User: The target is a bacterial cupin domain-containing protein: MQDSFIKLTDFDKSAIYLTDYSGFSEWERHPAGDELVHVIEGETTLVLLNDGIESKNKLLSGEFLVVPQGVWHRFESPKGLKVLTITPPPTEHSIIKPG

The starting binder is a nanobody: QVQLVESGGGLVQAGGSLRLSCAASGFDVSLATMAWYRQAPGKEREWVAAIYVPGGRTKYADSVKGRFTISRDNAKNTVYLQMNSLKPEDTAVYYCYVQSYDDYWGQGTQVTVSA

Backbone model:
């Protein structure tokens, strides 16, 4: 979980978060369930890792994507991103591309 | 092209200090988590420390906690590893790492700690 994410509220077994940043995130996954990623402003390329193969998914303002349970992913957002997520705890992290 | 160049390694007696530098070019060090790794002869490369984005939170391997400090100087586009109370077990080649669109490693700087 990135330190800049602000928890807005609980939502069932998840929580709703909001953050605003520029840059490249580390790798994350959520072993307990799916995550909603909804771009409010700016853009990101959301990179999902399936069996070692990267799937790059460009998301513009207003768009969303569901990250499936347990799938490693990262944000590439050098131009800036404001994102709302619905995220089930816990979050696992990796600096180096997993596996 | 992103390049990472480490410097500041050398020979030091146990108990001494060194400061490693990782100068980045082609990439803004404020845009991604930067990390130090090390590799001793005959061993796998191991994580040492990281400074995260956003926010600048730092995290350390247990073996170096309290002795090493990672920091970032955005104006110089450089990440540092201050190493205090060095032990012979810290002897290794130290590598700087970042992932932007791709992952990048520096060429490494040798740290040798004599008893």
């Amino acid at each position: 979980m990135q330190d800049s994410f602000i928890k807005l509220t609980d939502f069932d077994k998840s929580a709703i978060y909001l953050t605003d940043y520029s840059g490249f995130s580390e790798w994350e996954r959520h072993p307990a369930g799916d995550e909603l990623v909804h771009v409010i402003e700016g853009e990101t390329t959301l990179v999902l890792l399936n069996d070692g193969i990267e799937s790059k998914n460009k998301l513009l303002s207003g768009e969303f994507l569901v990250v499936p349970q347990g799938v490693w992913h990262r944000f590439e957002s050098p131009k800036g991103l404001k994102v709302l997520t619905i995220t089930p705890p816990p979050t696992e992290h990796s600096i180096i591309k997993p596996g | 092209q992103v390049q990472l160049v480490e410097s500041g390694g050398g020979l030091v007696q146990a108990g001494g200090s060194l400061r490693l530098s990782c100068a980045a070019s082609g990439f803004d060090v404020s845009l991604a988590t930067m990390a130090w790794y090390r590799q001793a002869p005959g061993k796998e490369r191991e994580w040492v420390a990281a400074i995260y984005v956003p926010g600048g939170r730092t995290k350390y391997a247990d073996s170096v906690k309290g002795r090493f400090t990672i920091s970032r100087d955005n104006a110089k586009n450089t990440v540092y590893l201050q190493m205090n109370s060095l032990k012979p077990e810290d002897t290794a080649v130290y590598y700087c790492y970042v992932q932007s669109y791709d992952d990048y490693w520096g060429q490494g700087t040798q740290v040798t700690v004599s008893a």

Where do they meet?

Model: Binding effects here come from scoring computer-modelled interfaces, so neither structures nor outcomes are measured. Numbering is sequential along each chain, with no antibody scheme.

The binder's CDR1 and CDR3 loops gather around target Phe24, and CDR3 also reaches target Trp27, Arg74 and Glu76. Target Ile95 and Ile96 form a hydrophobic patch covered by both loop and framework residues. CDR2 extends to target Asp3, Ser4, Tyr21 and Glu26.

User: What does the replacement A32V do?

Model: Binder Ala32, in CDR1, rests against target Phe24. The mutant is predicted to bind more weakly than the starting design. Valine still touches Phe24, but binder Phe27 no longer does, so the extra bulk may disturb the fit around that ring.

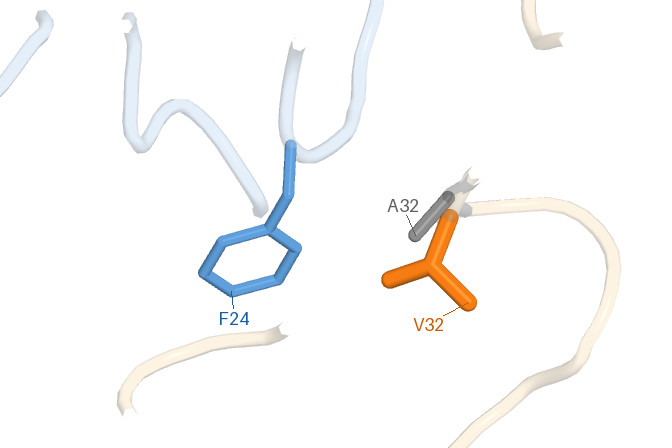
A32V beside target Phe24, with the old side chain gray, the new one orange and target residues blue. Here and below, any dashes link polar atoms that lie close in one sampled model; the text follows the consensus of the predictions, so the two can differ.

User: And Q99E, in CDR3?

Model: Binder Gln99 hydrogen-bonds to target Trp27 and lies against target Arg74, with a backbone hydrogen bond there too. Glutamate comes out far behind in the prediction. No reliable binding arrangement emerges, so there are no contacts to interpret. Since the two side chains are similar in size, the negative charge or the lost hydrogen-bond donor is a plausible cause.

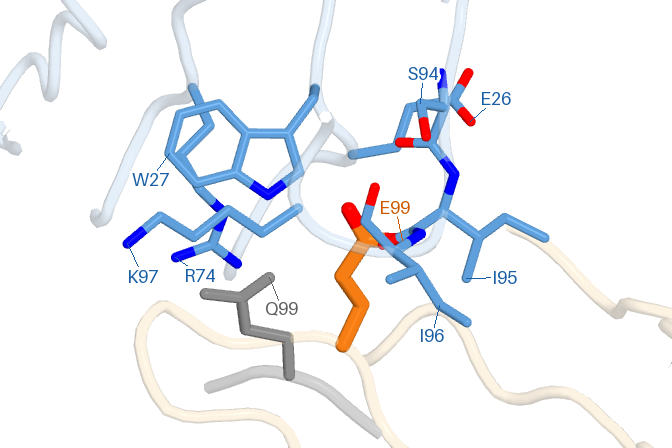
Q99E overlaid on the earlier design's pose, near target Glu26, Trp27 and Arg74.

User: How does Y97R fare?

Model: Binder Tyr97, in CDR3, covers target Ile95 and Ile96. Arginine is expected to hurt badly, and the nanobody cannot be placed with confidence. A flexible, charged side chain is probably a poor substitute for a ring against two hydrophobic residues.

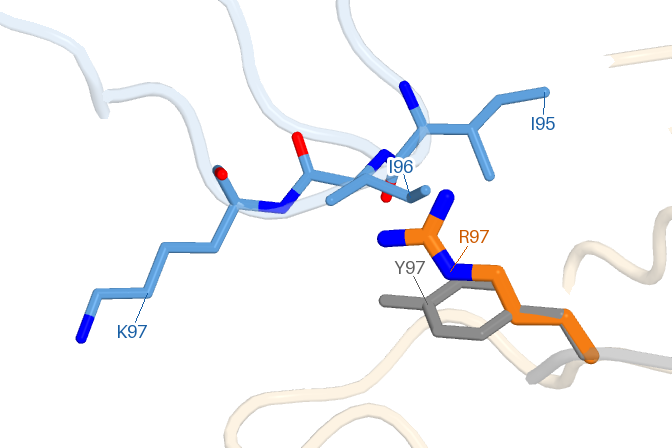
Y97R overlaid on the earlier design's pose, near target Ile95, Ile96 and Lys97.

User: What about L31I?

Model: In CDR1, Leu31 touches target Ser22 and Gly23, and its backbone hydrogen-bonds to that of target Phe24. The mutant is inferior by the score. Isoleucine keeps the hydrogen bond but leans on Phe24 in place of Ser22 and Gly23, while binder Phe27 loses contact with Phe24. Branching closer to the backbone seems to redirect the packing.

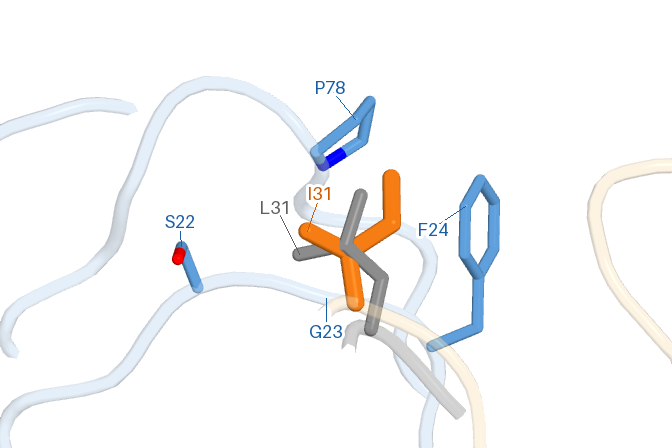
L31I with target Ser22, Gly23, Phe24 and Pro78.

User: What happens with F27L?

Model: Phe27 is another CDR1 residue lying against target Phe24. Predicted binding is about the same with leucine, which keeps that contact, suggesting that an aromatic ring is not essential here. The replacement is not carried forward, and the starting sequence remains the best design so far.

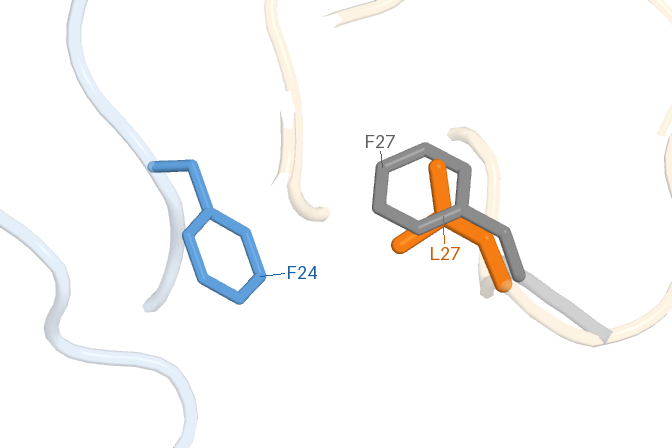
F27L beside target Phe24.

User: And Y97F?

Model: This removes the hydroxyl from the binder tyrosine over target Ile95 and Ile96. It is predicted to impair binding. Phenylalanine still meets both isoleucines, and binder Leu31 gains a contact with target Phe24, so the contacts do not explain the loss. The hydroxyl apparently contributes in some other way.

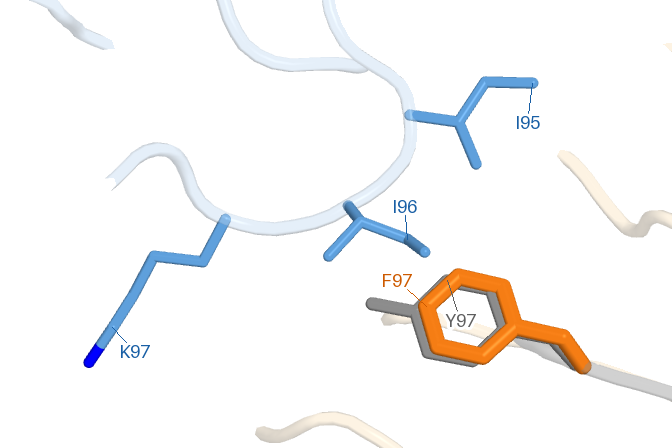
Y97F with target Ile95, Ile96 and Lys97.

User: What does Y101I change?

Model: Binder Tyr101, in CDR3, spans target Phe24 and Glu76. The mutant comes out behind in the prediction. Isoleucine touches only Phe24, probably because it lacks the ring's reach toward Glu76.

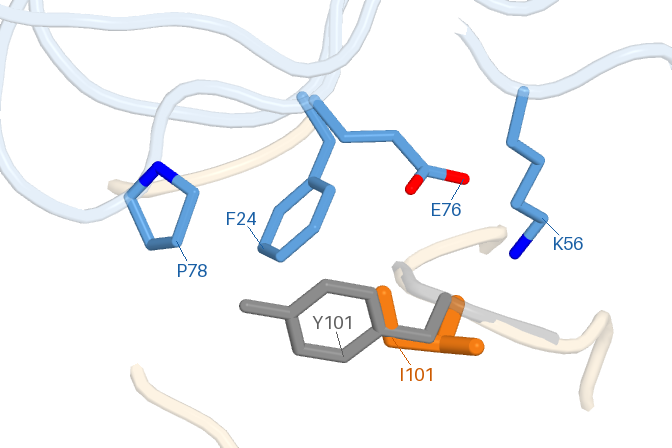
Y101I with target Phe24, Lys56, Glu76 and Pro78.

User: How about Y97W?

Model: The binder's tyrosine on target Ile95 and Ile96 gives way to a double ring. The mutant is predicted to bind far more weakly, and its placement on the target is uncertain. Being aromatic appears insufficient here, and tryptophan may be too large for the space.

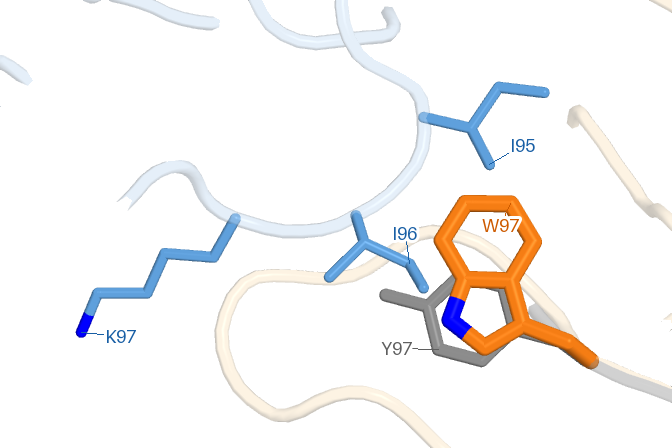
Y97W overlaid on the earlier design's pose, near target Ile95, Ile96 and Lys97.

User: And A32L?

Model: Leucine takes the place of the binder alanine next to target Phe24. It is expected to hurt greatly, and the modelled complex is too uncertain to read contacts from. With valine behind and the larger leucine far behind, limited room is the likely explanation.

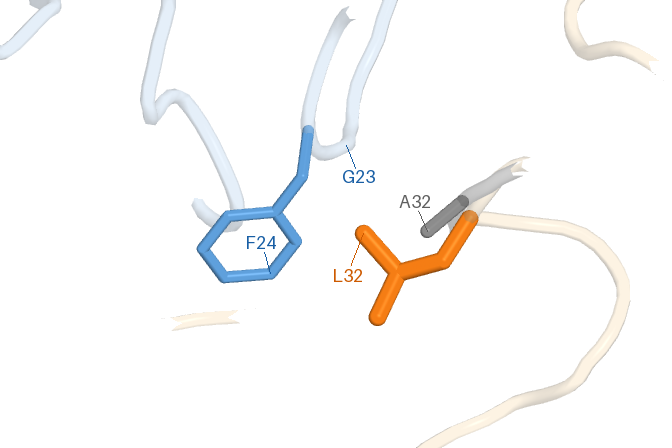
A32L overlaid on the earlier design's pose, near target Gly23 and Phe24.

User: What does Q99R do?

Model: Binder Gln99 has its hydrogen bond to target Trp27, plus packing and a backbone hydrogen bond with target Arg74. Arginine is predicted to improve binding, and this mutant becomes the best design so far.

Arg99 gives up the Trp27 bond but forms a salt bridge with target Glu54. Both interactions with Arg74 persist, although two positive charges now sit close together. The salt bridge presumably outweighs that repulsion. An acidic partner within reach would also fit the poor result for glutamate at this position.

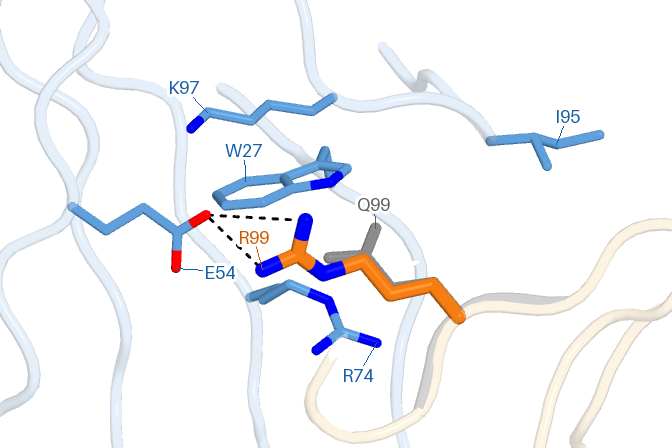
Q99R with target Trp27, Glu54 and Arg74.

User: With Q99R in place, how does L31I fare?

Model: Binder Leu31 still sits against target Ser22 and Gly23, with its backbone bond to target Phe24. Compared with the best design so far, isoleucine is predicted to impair binding. It again keeps the bond and shifts its packing to Phe24. Binder Ala32 gains a Phe24 contact that is absent with Q99R alone, but binder Phe27 loses its own, and binder Thr33 parts from target Ile95. The same shift in two backgrounds suggests that leucine's shape suits this target loop.

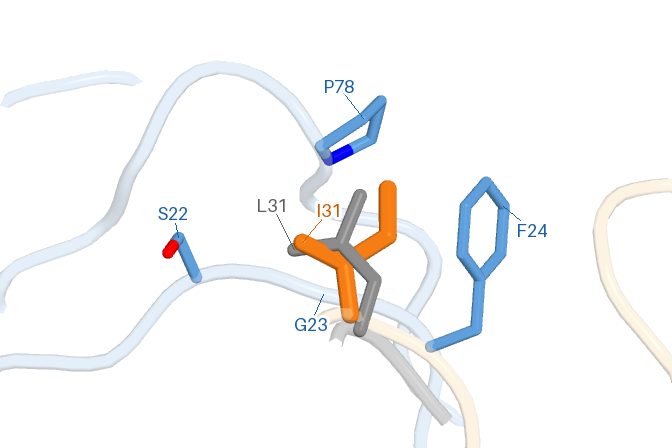
L31I in the Q99R background, with target Ser22, Gly23 and Phe24.

User: What about Y97S?

Model: This swaps the binder ring covering target Ile95 and Ile96 for a small polar group. The mutant is far inferior by the score and yields no trustworthy model of the complex. Serine probably leaves much of the hydrophobic patch uncovered.

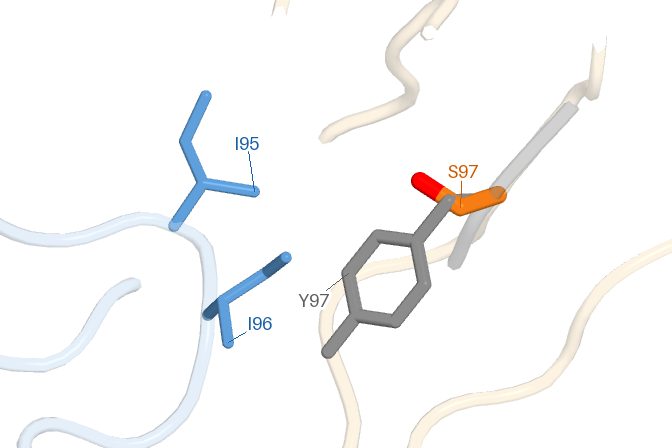
Y97S overlaid on the earlier design's pose, near target Ile95 and Ile96.

User: And S100N?

Model: Binder Ser100, in CDR3, touches target Phe24 and makes a backbone hydrogen bond to target Arg74. The prediction is essentially level with the best design so far, so serine stays. Asparagine preserves both interactions, and binder Ala32 picks up contact with Phe24. A bond made through the backbone may depend little on which of these side chains is present.

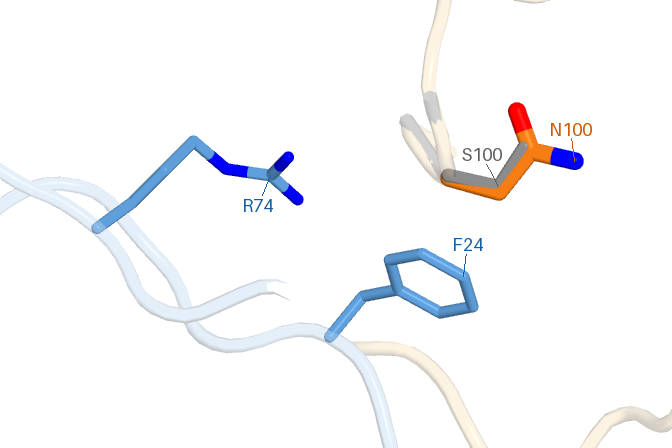
S100N with target Phe24 and Arg74.

User: What happens with T33I?

Model: Binder Thr33, in CDR1, lies against target Ile95. The mutant comes out ahead in the prediction, so the best design so far now carries both T33I and Q99R.

Isoleucine keeps the Ile95 contact and also reaches target Glu26. Elsewhere, binder Ala32 regains target Phe24, while binder Tyr52 eases away from Ile95. Isoleucine branches at the same carbon as threonine but is larger and nonpolar, which probably makes it a better neighbor for Ile95.

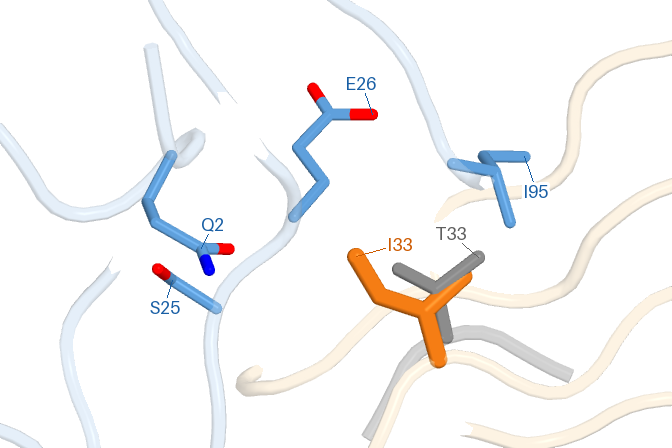
T33I with target Ser25, Glu26 and Ile95.

User: How does Y101F compare?

Model: Binder Tyr101 rests on target Phe24 and Glu76. Removing its hydroxyl leaves predicted binding about unchanged, and tyrosine is retained. Phenylalanine holds both contacts and adds one with target Pro78. Set beside the isoleucine result, this suggests that the ring matters more than the hydroxyl at position 101.

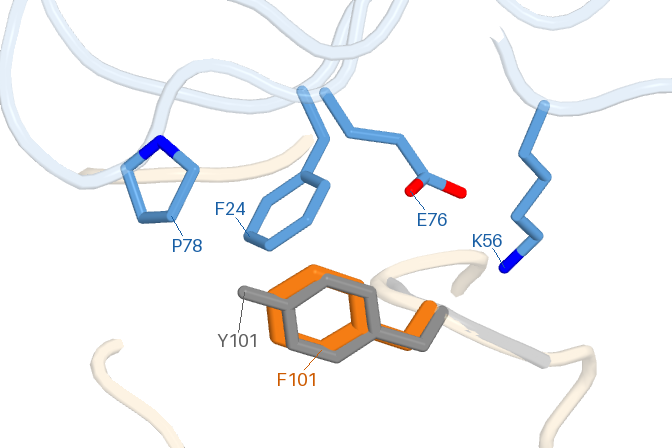
Y101F with target Phe24, Lys56, Glu76 and Pro78.

User: And Y52N, in CDR2?

Model: In the best design so far, Tyr52 only grazes target Glu26 and Ile95. Asparagine is expected to hurt, so it is not kept. It just brushes target Met1, while binder Leu31 loses target Ser22 and binder Pro54 loses target Tyr21. The tyrosine may help position the surrounding loops despite making little direct contact.

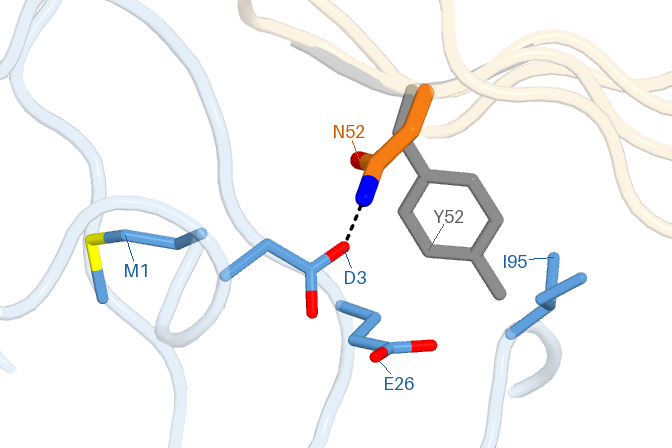
Y52N with target Met1, Asp3, Glu26 and Ile95.

User: Which design is best overall?

Model: The nanobody with T33I and Q99R, which is predicted to bind far more tightly than the starting design and has a confidently modelled interface. Its sequence is: QVQLVESGGGLVQAGGSLRLSCAASGFDVSLAIMAWYRQAPGKEREWVAAIYVPGGRTKYADSVKGRFTISRDNAKNTVYLQMNSLKPEDTAVYYCYVRSYDDYWGQGTQVTVSA

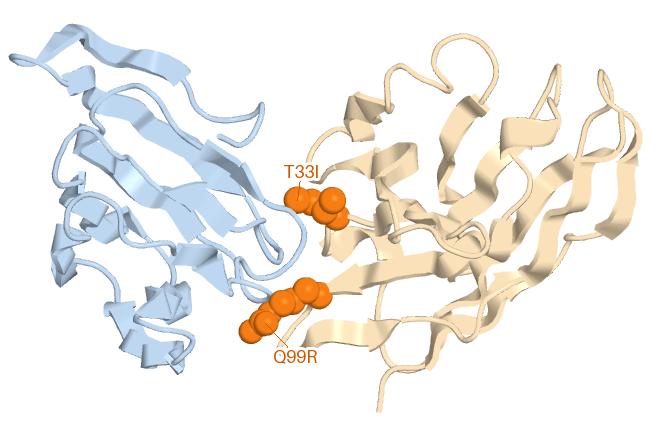
The whole final complex, with the target pale blue, the binder pale orange, and the T33I and Q99R side chains as orange spheres.

User: What does this target want from a binder?

Model: The predictions favor close coverage of two hydrophobic areas, supported by charge pairing. At target Ile95 and Ile96, they favor binder Ile33 and Tyr97, alongside Ala35, Tyr37 and Trp105. Position 97 is demanding: even phenylalanine falls behind, and arginine, tryptophan and serine fall far behind.

Around target Phe24, they favor a small alanine at binder position 32, leucine over isoleucine at 31, and an aromatic ring at 101. There is more latitude at 27, which accepts phenylalanine or leucine, and at 100, which accepts serine or asparagine.

For charge, they favor binder Arg99 reaching target Glu54. Binder Arg57 also pairs with target Asp3 in the final model, though no mutant tests its contribution. The predictions argue against glutamate at 99, added bulk at 32, and treating binder Tyr52 as dispensable simply because its contacts are light.